# Designing a minibinder against V-type proton ATPase subunit G

The surface this binder covers is a long helical strip toward the C-terminal end of V-type proton ATPase subunit G from Neurospora crassa. Much of the strip is hydrophobic, with small alanine and glycine residues set among larger nonpolar side chains and the occasional arginine. The binder is a 92-residue miniprotein that lays its second helix along the strip, with support from its first helix and the loop between them.

The target sequence: MSAQKSAGIQLLLDAEREATKIVQKAREYRTKRVREARDEAKKEIEAYKAQKEAEFKKFEAEHTQGNQAAQEEANAEAEARIREIKEAGNKNREQVIKDLLHAVFTPSPEAMAAH

The starting binder: MAREREYSPEELRARRRRAIERAEEILSRRFEAARPKVKGPGAREIERALLELFVERFREVLEILRRRLPGGGEDDDEELEERPRRFRRRHA

A model of the two together, with the target as the first chain:
């Protein structure tokens, strides 16, 4: 039992405390439901991605034949380009190595600044 | 005035490491400049061929550096036999 003035103040404090509990419970429920929704969405997204990946692989397998002429032309162009790269690499091998060694042995700006 | 002092073992190892890093930097810039600018069929195969060429040149330079830089012939051969880190996206 409190003093008269204490009893009035205590009632206000009790009411505030109860309101705080209600707000806190609502916040906890909201946080939990947000987390659960996020987890469910993640599972759905991963399942969707797995399904689409499987469909794409199946589509790829079924339609590779239909695009064969275009693929062969692109492959031939790539192979020709690769041959050019290898030929240029062989022709310029020694010059490239010389240029690399020269650049590696050139003093850095830091070494020049040490003067 | 050139500095012609004898280097400590630590300085020699540091010089070798810097030479390797500069070679890797130069090759990385040349590879990026040579990469196909247009993504199309075959671009991956072209990029792989370029990468293999530049890695081969890098290994050849490393063998020369191992012979010419003191301390280079002793120890970390395993790292030198692998592709440079900047070219090894899948092994990182």
């Amino acid at each position: 039992m409190s003093a008269q003035k204490s009893a009035g103040i205590q009632l206000l404090l009790d009411a505030e405390r109860e309101a705080t509990k209600i707000v806190q419970k609502a916040r906890e429920y909201r946080t939990k439901r947000v987390r659960e929704a996020r987890d469910e969405a993640k599972k759905e997204i991963e399942a969707y991605k797995a399904q689409k990946e499987a469909e794409f692989k199946k589509f790829e397998a079924e339609h590779t034949q239909g695009n064969q002429a275009a693929q062969e032309e692109a492959n031939a162009e790539a192979e020709a380009r690769i041959r050019e790269i290898k030929e240029a690499g062989n022709k310029n091998r020694e010059q490239v190595i010389k240029d690399l060694l020269h650049a590696v042995f050139t003093p850095s700006p830091e070494a020049m600044a040490a003067h | 005035m050139a500095r012609e002092r004898e280097y400590s073992p630590e300085e020699l190892r540091a010089r070798r490491r810097r030479a390797i890093e500069r070679a890797e930097e130069i090759l990385s810039r040349r590879f990026e400049a040579a990469r196909p600018k247009v993504k199309g069929p075959g671009a991956r195969e072209i990029e792989r061929a370029l990468l293999e060429l530049f890695v081969e040149r890098f290994r050849e330079v490393l063998e020369i550096l191992r012979r010419r830089l003191p301390g280079g012939g002793e120890d970390d051969d395993e790292e030198l036999e692998e592709r440079p880190r900047r070219f090894r996206r899948r092994h990182a």

All structures and outcomes described here are computed predictions, and none has been measured in a laboratory. Each candidate is made by editing the current lead, the best design so far, and is ranked against it.

## Helix 2 along the target's helical face

What happens when I46F puts an aromatic ring near the start of the binder's helix 2? The original isoleucine rests against target A78 and R81. The candidate ranks lower than the starting design. It has no reliable predicted placement on the target, so its contacts cannot be interpreted, though one possibility is that the ring is too bulky for this spot.

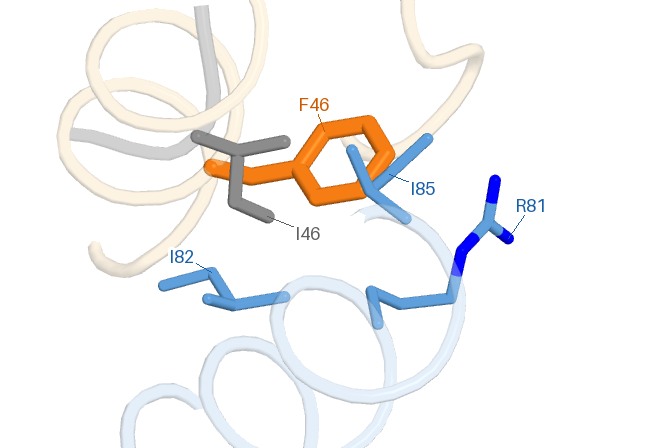
The I46F edit near target R81, I82 and I85, with the old binder overlaid on the new pose, the old side chain in gray, the new one in orange and target residues in blue. In every panel, a dashed line is a polar contact in that particular model; the description keeps to bonds found in a majority of the models.

How does a flexible side chain fare in the same place? I46M exchanges the branched isoleucine, which contacts target A78 and R81, for a longer, unbranched methionine. This candidate also ranks lower, and again the binder's position is uncertain. Methionine is hydrophobic too, which suggests that length or shape matters here beyond greasiness alone.

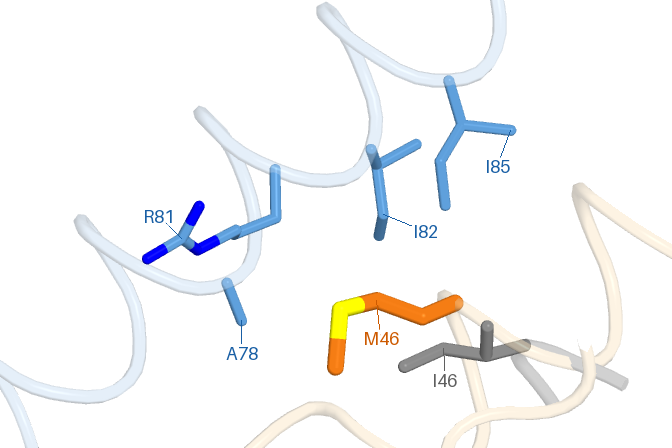
The I46M edit beside target A78, R81, I82 and I85, with the old binder overlaid on the new pose.

What does removing a positive charge with R57Q do? Binder R57 hydrogen bonds to the backbone of target G89 and lies against target R93, bringing like charges close together. The candidate ranks about the same, and the starting design remains the current lead. In a shifted pose, the glutamine touches target I97 and binder E56 forms a salt bridge with target R93, while binder R22 and L69 reach target A111 and F105, respectively. These gains and the relief of repulsion may roughly offset the loss of the arginine's contacts.

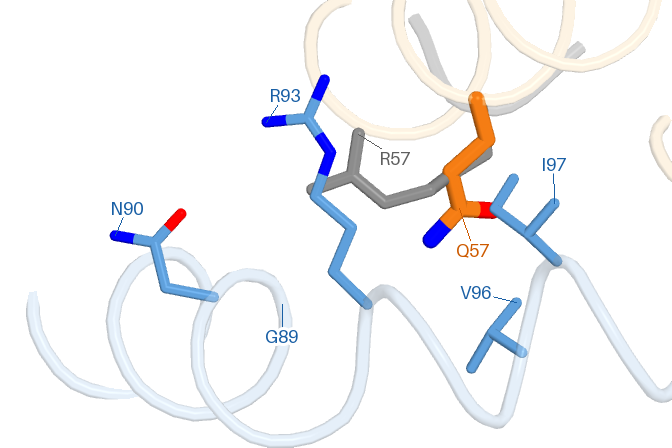
The R57Q edit among target G89, N90, R93, V96 and I97.

What if E45F turns a charged residue on helix 2 into a hydrophobic one? Binder E45 only grazes target I82. The result ranks lower, with no dependable pose to explain why. Glutamate is comfortable in water at the rim of an interface, whereas a phenylalanine there may find too little surface to bury itself against.

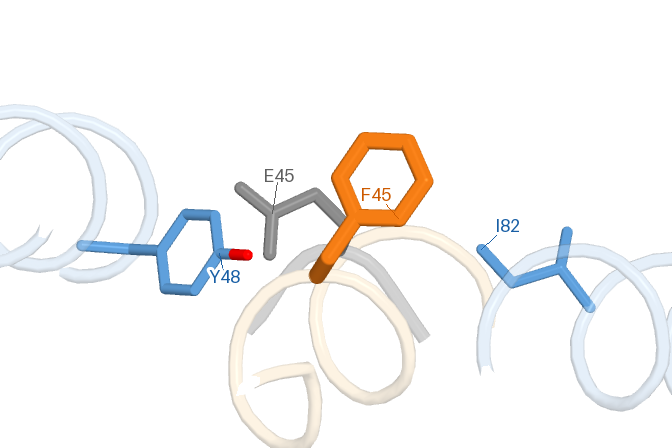
The E45F edit with target Y48 and I82, the old binder superimposed on the new pose.

How does the pair R3S and I46Y perform? Binder R3, in the N-terminal loop, has no lasting contact with the target, while I46 sits on target A78 and R81. Together the edits rank lower, and the binder has no trustworthy placement. Their effects cannot be separated, although trouble with tyrosine would fit the results for phenylalanine and methionine.

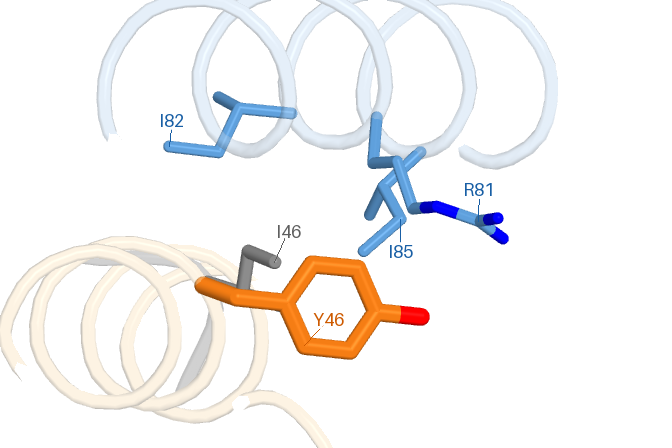
The I46Y edit near target R81, I82 and I85, with the old binder overlaid on the new pose.

And what about I46V? It trims a carbon from the isoleucine that meets target A78 and R81, keeping the branch next to the backbone. This candidate ranks higher and becomes the current lead. The pose adjusts so that valine touches target I82 as well as A78 and R81, and binder L69, just past the far end of helix 2, settles against target F105. Taken together, the variants at position 46 suggest a tight space, where a compact side chain lets the helices sit well against each other.

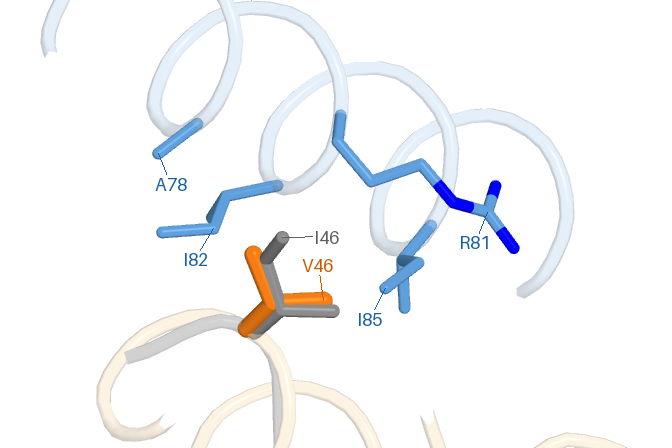
The I46V edit beside target A78, R81, I82 and I85, with the old binder superimposed on the new pose.

## The end of helix 2 and target F105

With V46 in place, what comes of combining E21R and R68L? Binder E21 on helix 1 makes no consistent target contact, and R68 on helix 2 just brushes target L101 and F105. The combination ranks lower. Leucine does pack against F105, and the new R21 stays unengaged, but the pose moves: binder P9 meets target Y29, and binder R13 comes up against the like-charged target R33. Binder R22 loses its packing with target V104, V46 loses target I82, and R57 loses its hydrogen bond to target G89. Those costs plausibly outweigh the local gain, though neither edit can be blamed alone.

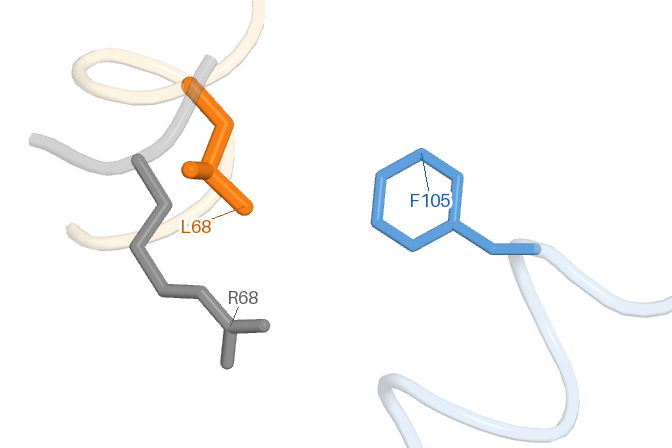
The R68L edit next to target F105, with the old binder overlaid on the new pose.

What does L69Y change in the loop after helix 2? The leucine in the current lead leans on target F105. The candidate ranks higher, so Y69 is carried forward alongside V46. Tyrosine keeps the F105 contact, and one aromatic ring may simply suit another better than leucine does. The pose also shifts, bringing binder I26 onto target V104 and binder R57 onto target V96, while the backbone of binder K39 hydrogen bonds to target R81. The predicted benefit may therefore be spread along the interface.

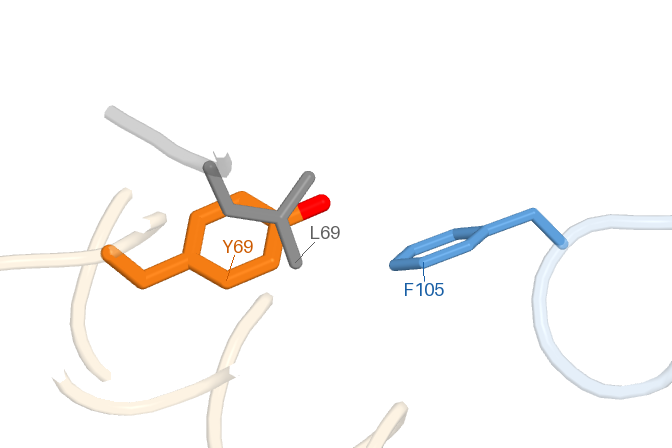
The L69Y edit next to target F105.

## Helix 1 and the connecting loop

How does the loop between helices 1 and 2 respond to P41Y? The binder's proline rests on target A74. The edit leaves the design ranked lower. Tyrosine touches target Q71 as well as A74, and elsewhere binder M1 reaches target L101 and F105. However, the hydrogen bonds from binder R22 to target A103 and from binder K39 to target R81 disappear. Proline restricts the backbone, so it may hold this loop in a shape that is worth more than the extra packing.

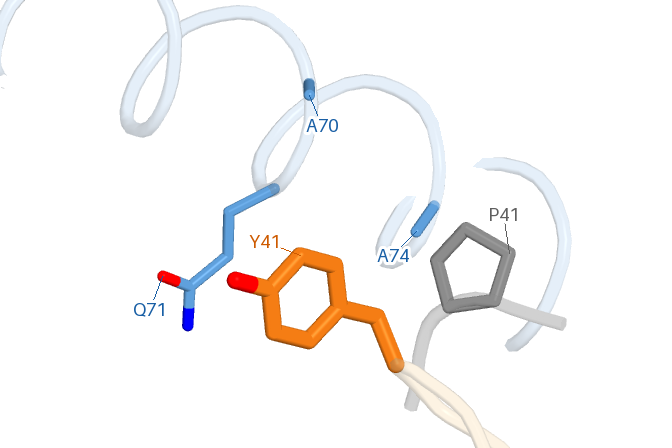
The P41Y edit near target A70, Q71 and A74, with the old binder superimposed on the new pose.

Does the conservative swap R29K make a difference? Binder R29 sits on helix 1 without any persistent target contact. The candidate ranks lower. Lysine does not engage the target either, yet the pose changes: binder S28 meets target Y48, binder E24 approaches the like-charged target E44, and binder R22 loses its hydrogen bonds to the backbone of target A103 and V104. That rearrangement may account for the drop, but the contacts do not explain how so mild an edit produces it.

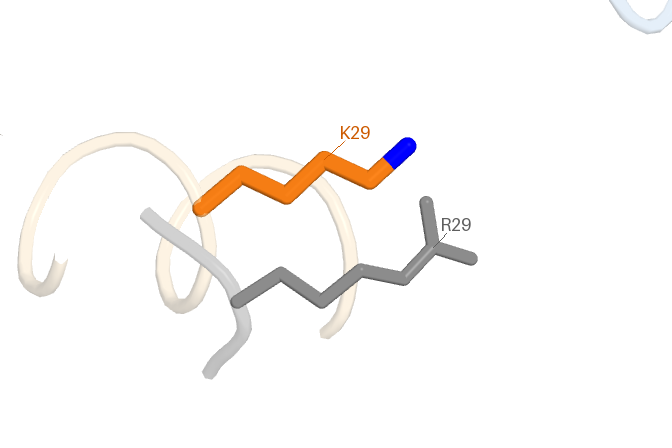
The R29K edit, with the old binder overlaid on the new pose and no target residue near enough to draw.

What follows when R30W and F54H are made together? Binder R30 on helix 1 has only a glancing contact with target A103, and F54 on helix 2 has no regular partner on the target. This candidate ranks far lower. In an altered pose, tryptophan lies against target D99, L100 and H115, and histidine skims target Y48. Binder L27 comes off target L100, and the bond between binder K39 and target R81 is lost. The tryptophan may displace existing packing, or histidine may support the binder's own fold less well than phenylalanine; the pair does not tell us which.

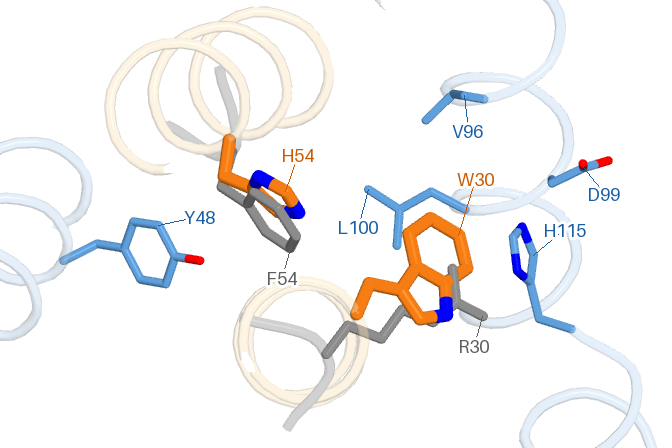
The R30W and F54H edits with target Y48, V96, D99, L100 and H115, the old binder overlaid on the new pose.

## Arginines at the target's backbone

Where do R5E and R57F take the design? Binder R5 is a loop residue with no stable target contact, while R57 hydrogen bonds to target G89 and stretches across target R93, V96 and I97. The pair ranks lower. E5 remains unengaged, and phenylalanine keeps the packing and removes the charge repulsion, but it cannot make the hydrogen bond. As the pose shifts, binder R22 and K39 lose their hydrogen bonds to the target too. Since glutamine is tolerated at position 57 in the starting design, a polar side chain may be preferred there, although R5E could also contribute.

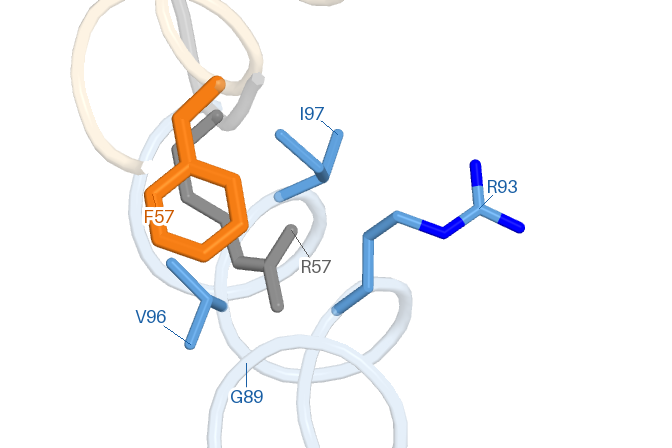
The R57F edit among target G89, R93, V96 and I97, with the old binder superimposed on the new pose.

What is the effect of pairing R22S with Y69F? Binder R22 hydrogen bonds to the backbone of target A103 and V104 and packs against V104, while Y69 contacts target F105. The candidate ranks slightly lower. Serine still touches V104 but loses the hydrogen bonds, and phenylalanine stays on F105. Some packing elsewhere goes, including binder L65 on target F105, while binder R29 gains a salt bridge to target E110. The retained ring and the new bridge may soften the losses, but the share of each edit is unknown.

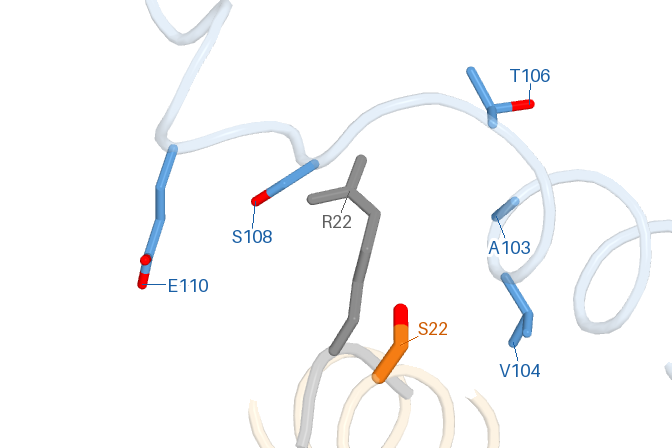
The R22S edit near target A103, V104, T106, S108 and E110.

## The margins of the interface

How does V38W play out in the connecting loop? The binder's valine makes only faint contact with target R81. With tryptophan, the design ranks lower. The much larger side chain still hardly reaches R81. Binder R13 and R17 pick up contacts around target V23, but the neighboring binder K39 loses its backbone hydrogen bond to R81, and binder R22 and I26 lose interactions with target V104. The added bulk seems to disturb the loop without finding useful packing of its own.

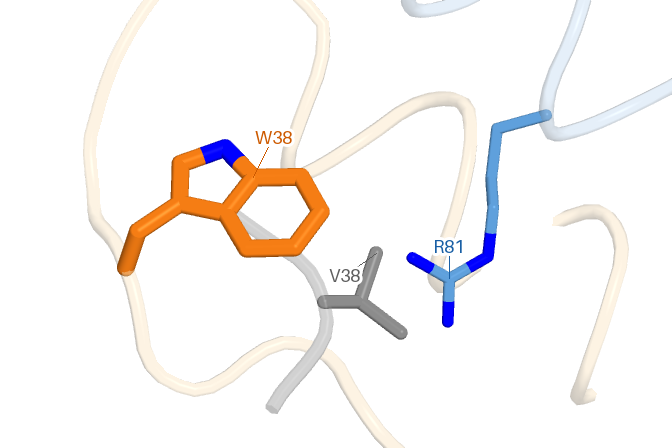
The V38W edit beside target R81, with the old binder overlaid on the new pose.

What do E47R and P84I do together? Neither binder E47 on helix 2 nor P84 on helix 3 keeps up a contact with the target. The candidate ranks slightly higher and becomes the current lead. The new residues make no steady contact either, so the interface does not explain the gain. Replacing a proline may favor helix 3, and reversing a charge may alter interactions within the binder, but neither edit is tested alone.

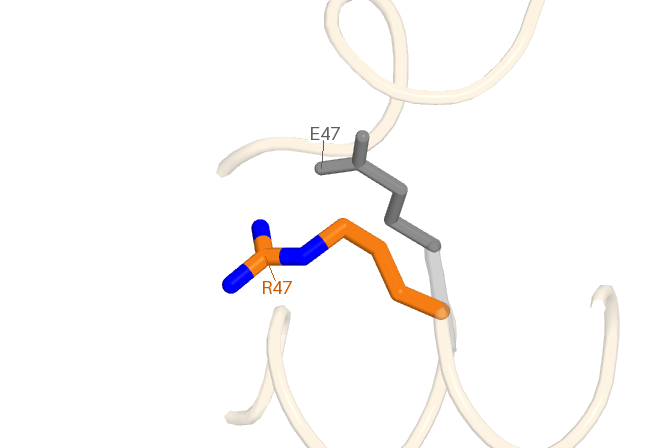
The E47R edit, with no target residue close enough to be shown.

## What this target wants from a binder

The best design overall carries I46V, L69Y, E47R and P84I. It ranks far higher than the starting binder, and its interface is predicted with moderate confidence.

Its sequence: MAREREYSPEELRARRRRAIERAEEILSRRFEAARPKVKGPGAREVRRALLELFVERFREVLEILRRRYPGGGEDDDEELEERIRRFRRRHA

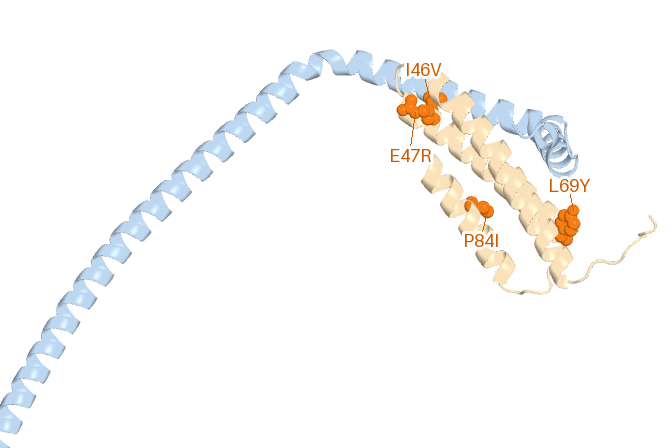
The whole final complex, with the target in pale blue, the binder in pale orange and the side chains that differ from the start as orange spheres.

The predictions favor a long hydrophobic stripe on helix 2. Binder V46, A49, L50 and L53 follow the target from A78 to G89, and V61, I64 and L65 cover target L100, L101 and F105. From helix 1, I26 and L27 add packing around target L100. Side-chain size is best matched to the site: position 46 favors a small, branched residue, while position 69 favors an aromatic one against target F105, with tyrosine the best supported.

Polar contacts frame this stripe. Binder R22 reaches the backbone of target A103, R57 bonds to the backbone of target G89, E60 forms a salt bridge with target R93, and the backbone of K39 bonds to target R81. The predictions favor keeping a long hydrogen bond donor at position 22 and a polar side chain at 57, though the evidence for both rests partly on paired edits.

They disfavor long or aromatic side chains at binder position 46, and large rings in place of V38, P41 or E45. They also caution against judging an edit by its new contacts alone, since several lower-ranked candidates add packing in one place while giving up hydrogen bonds elsewhere along the target.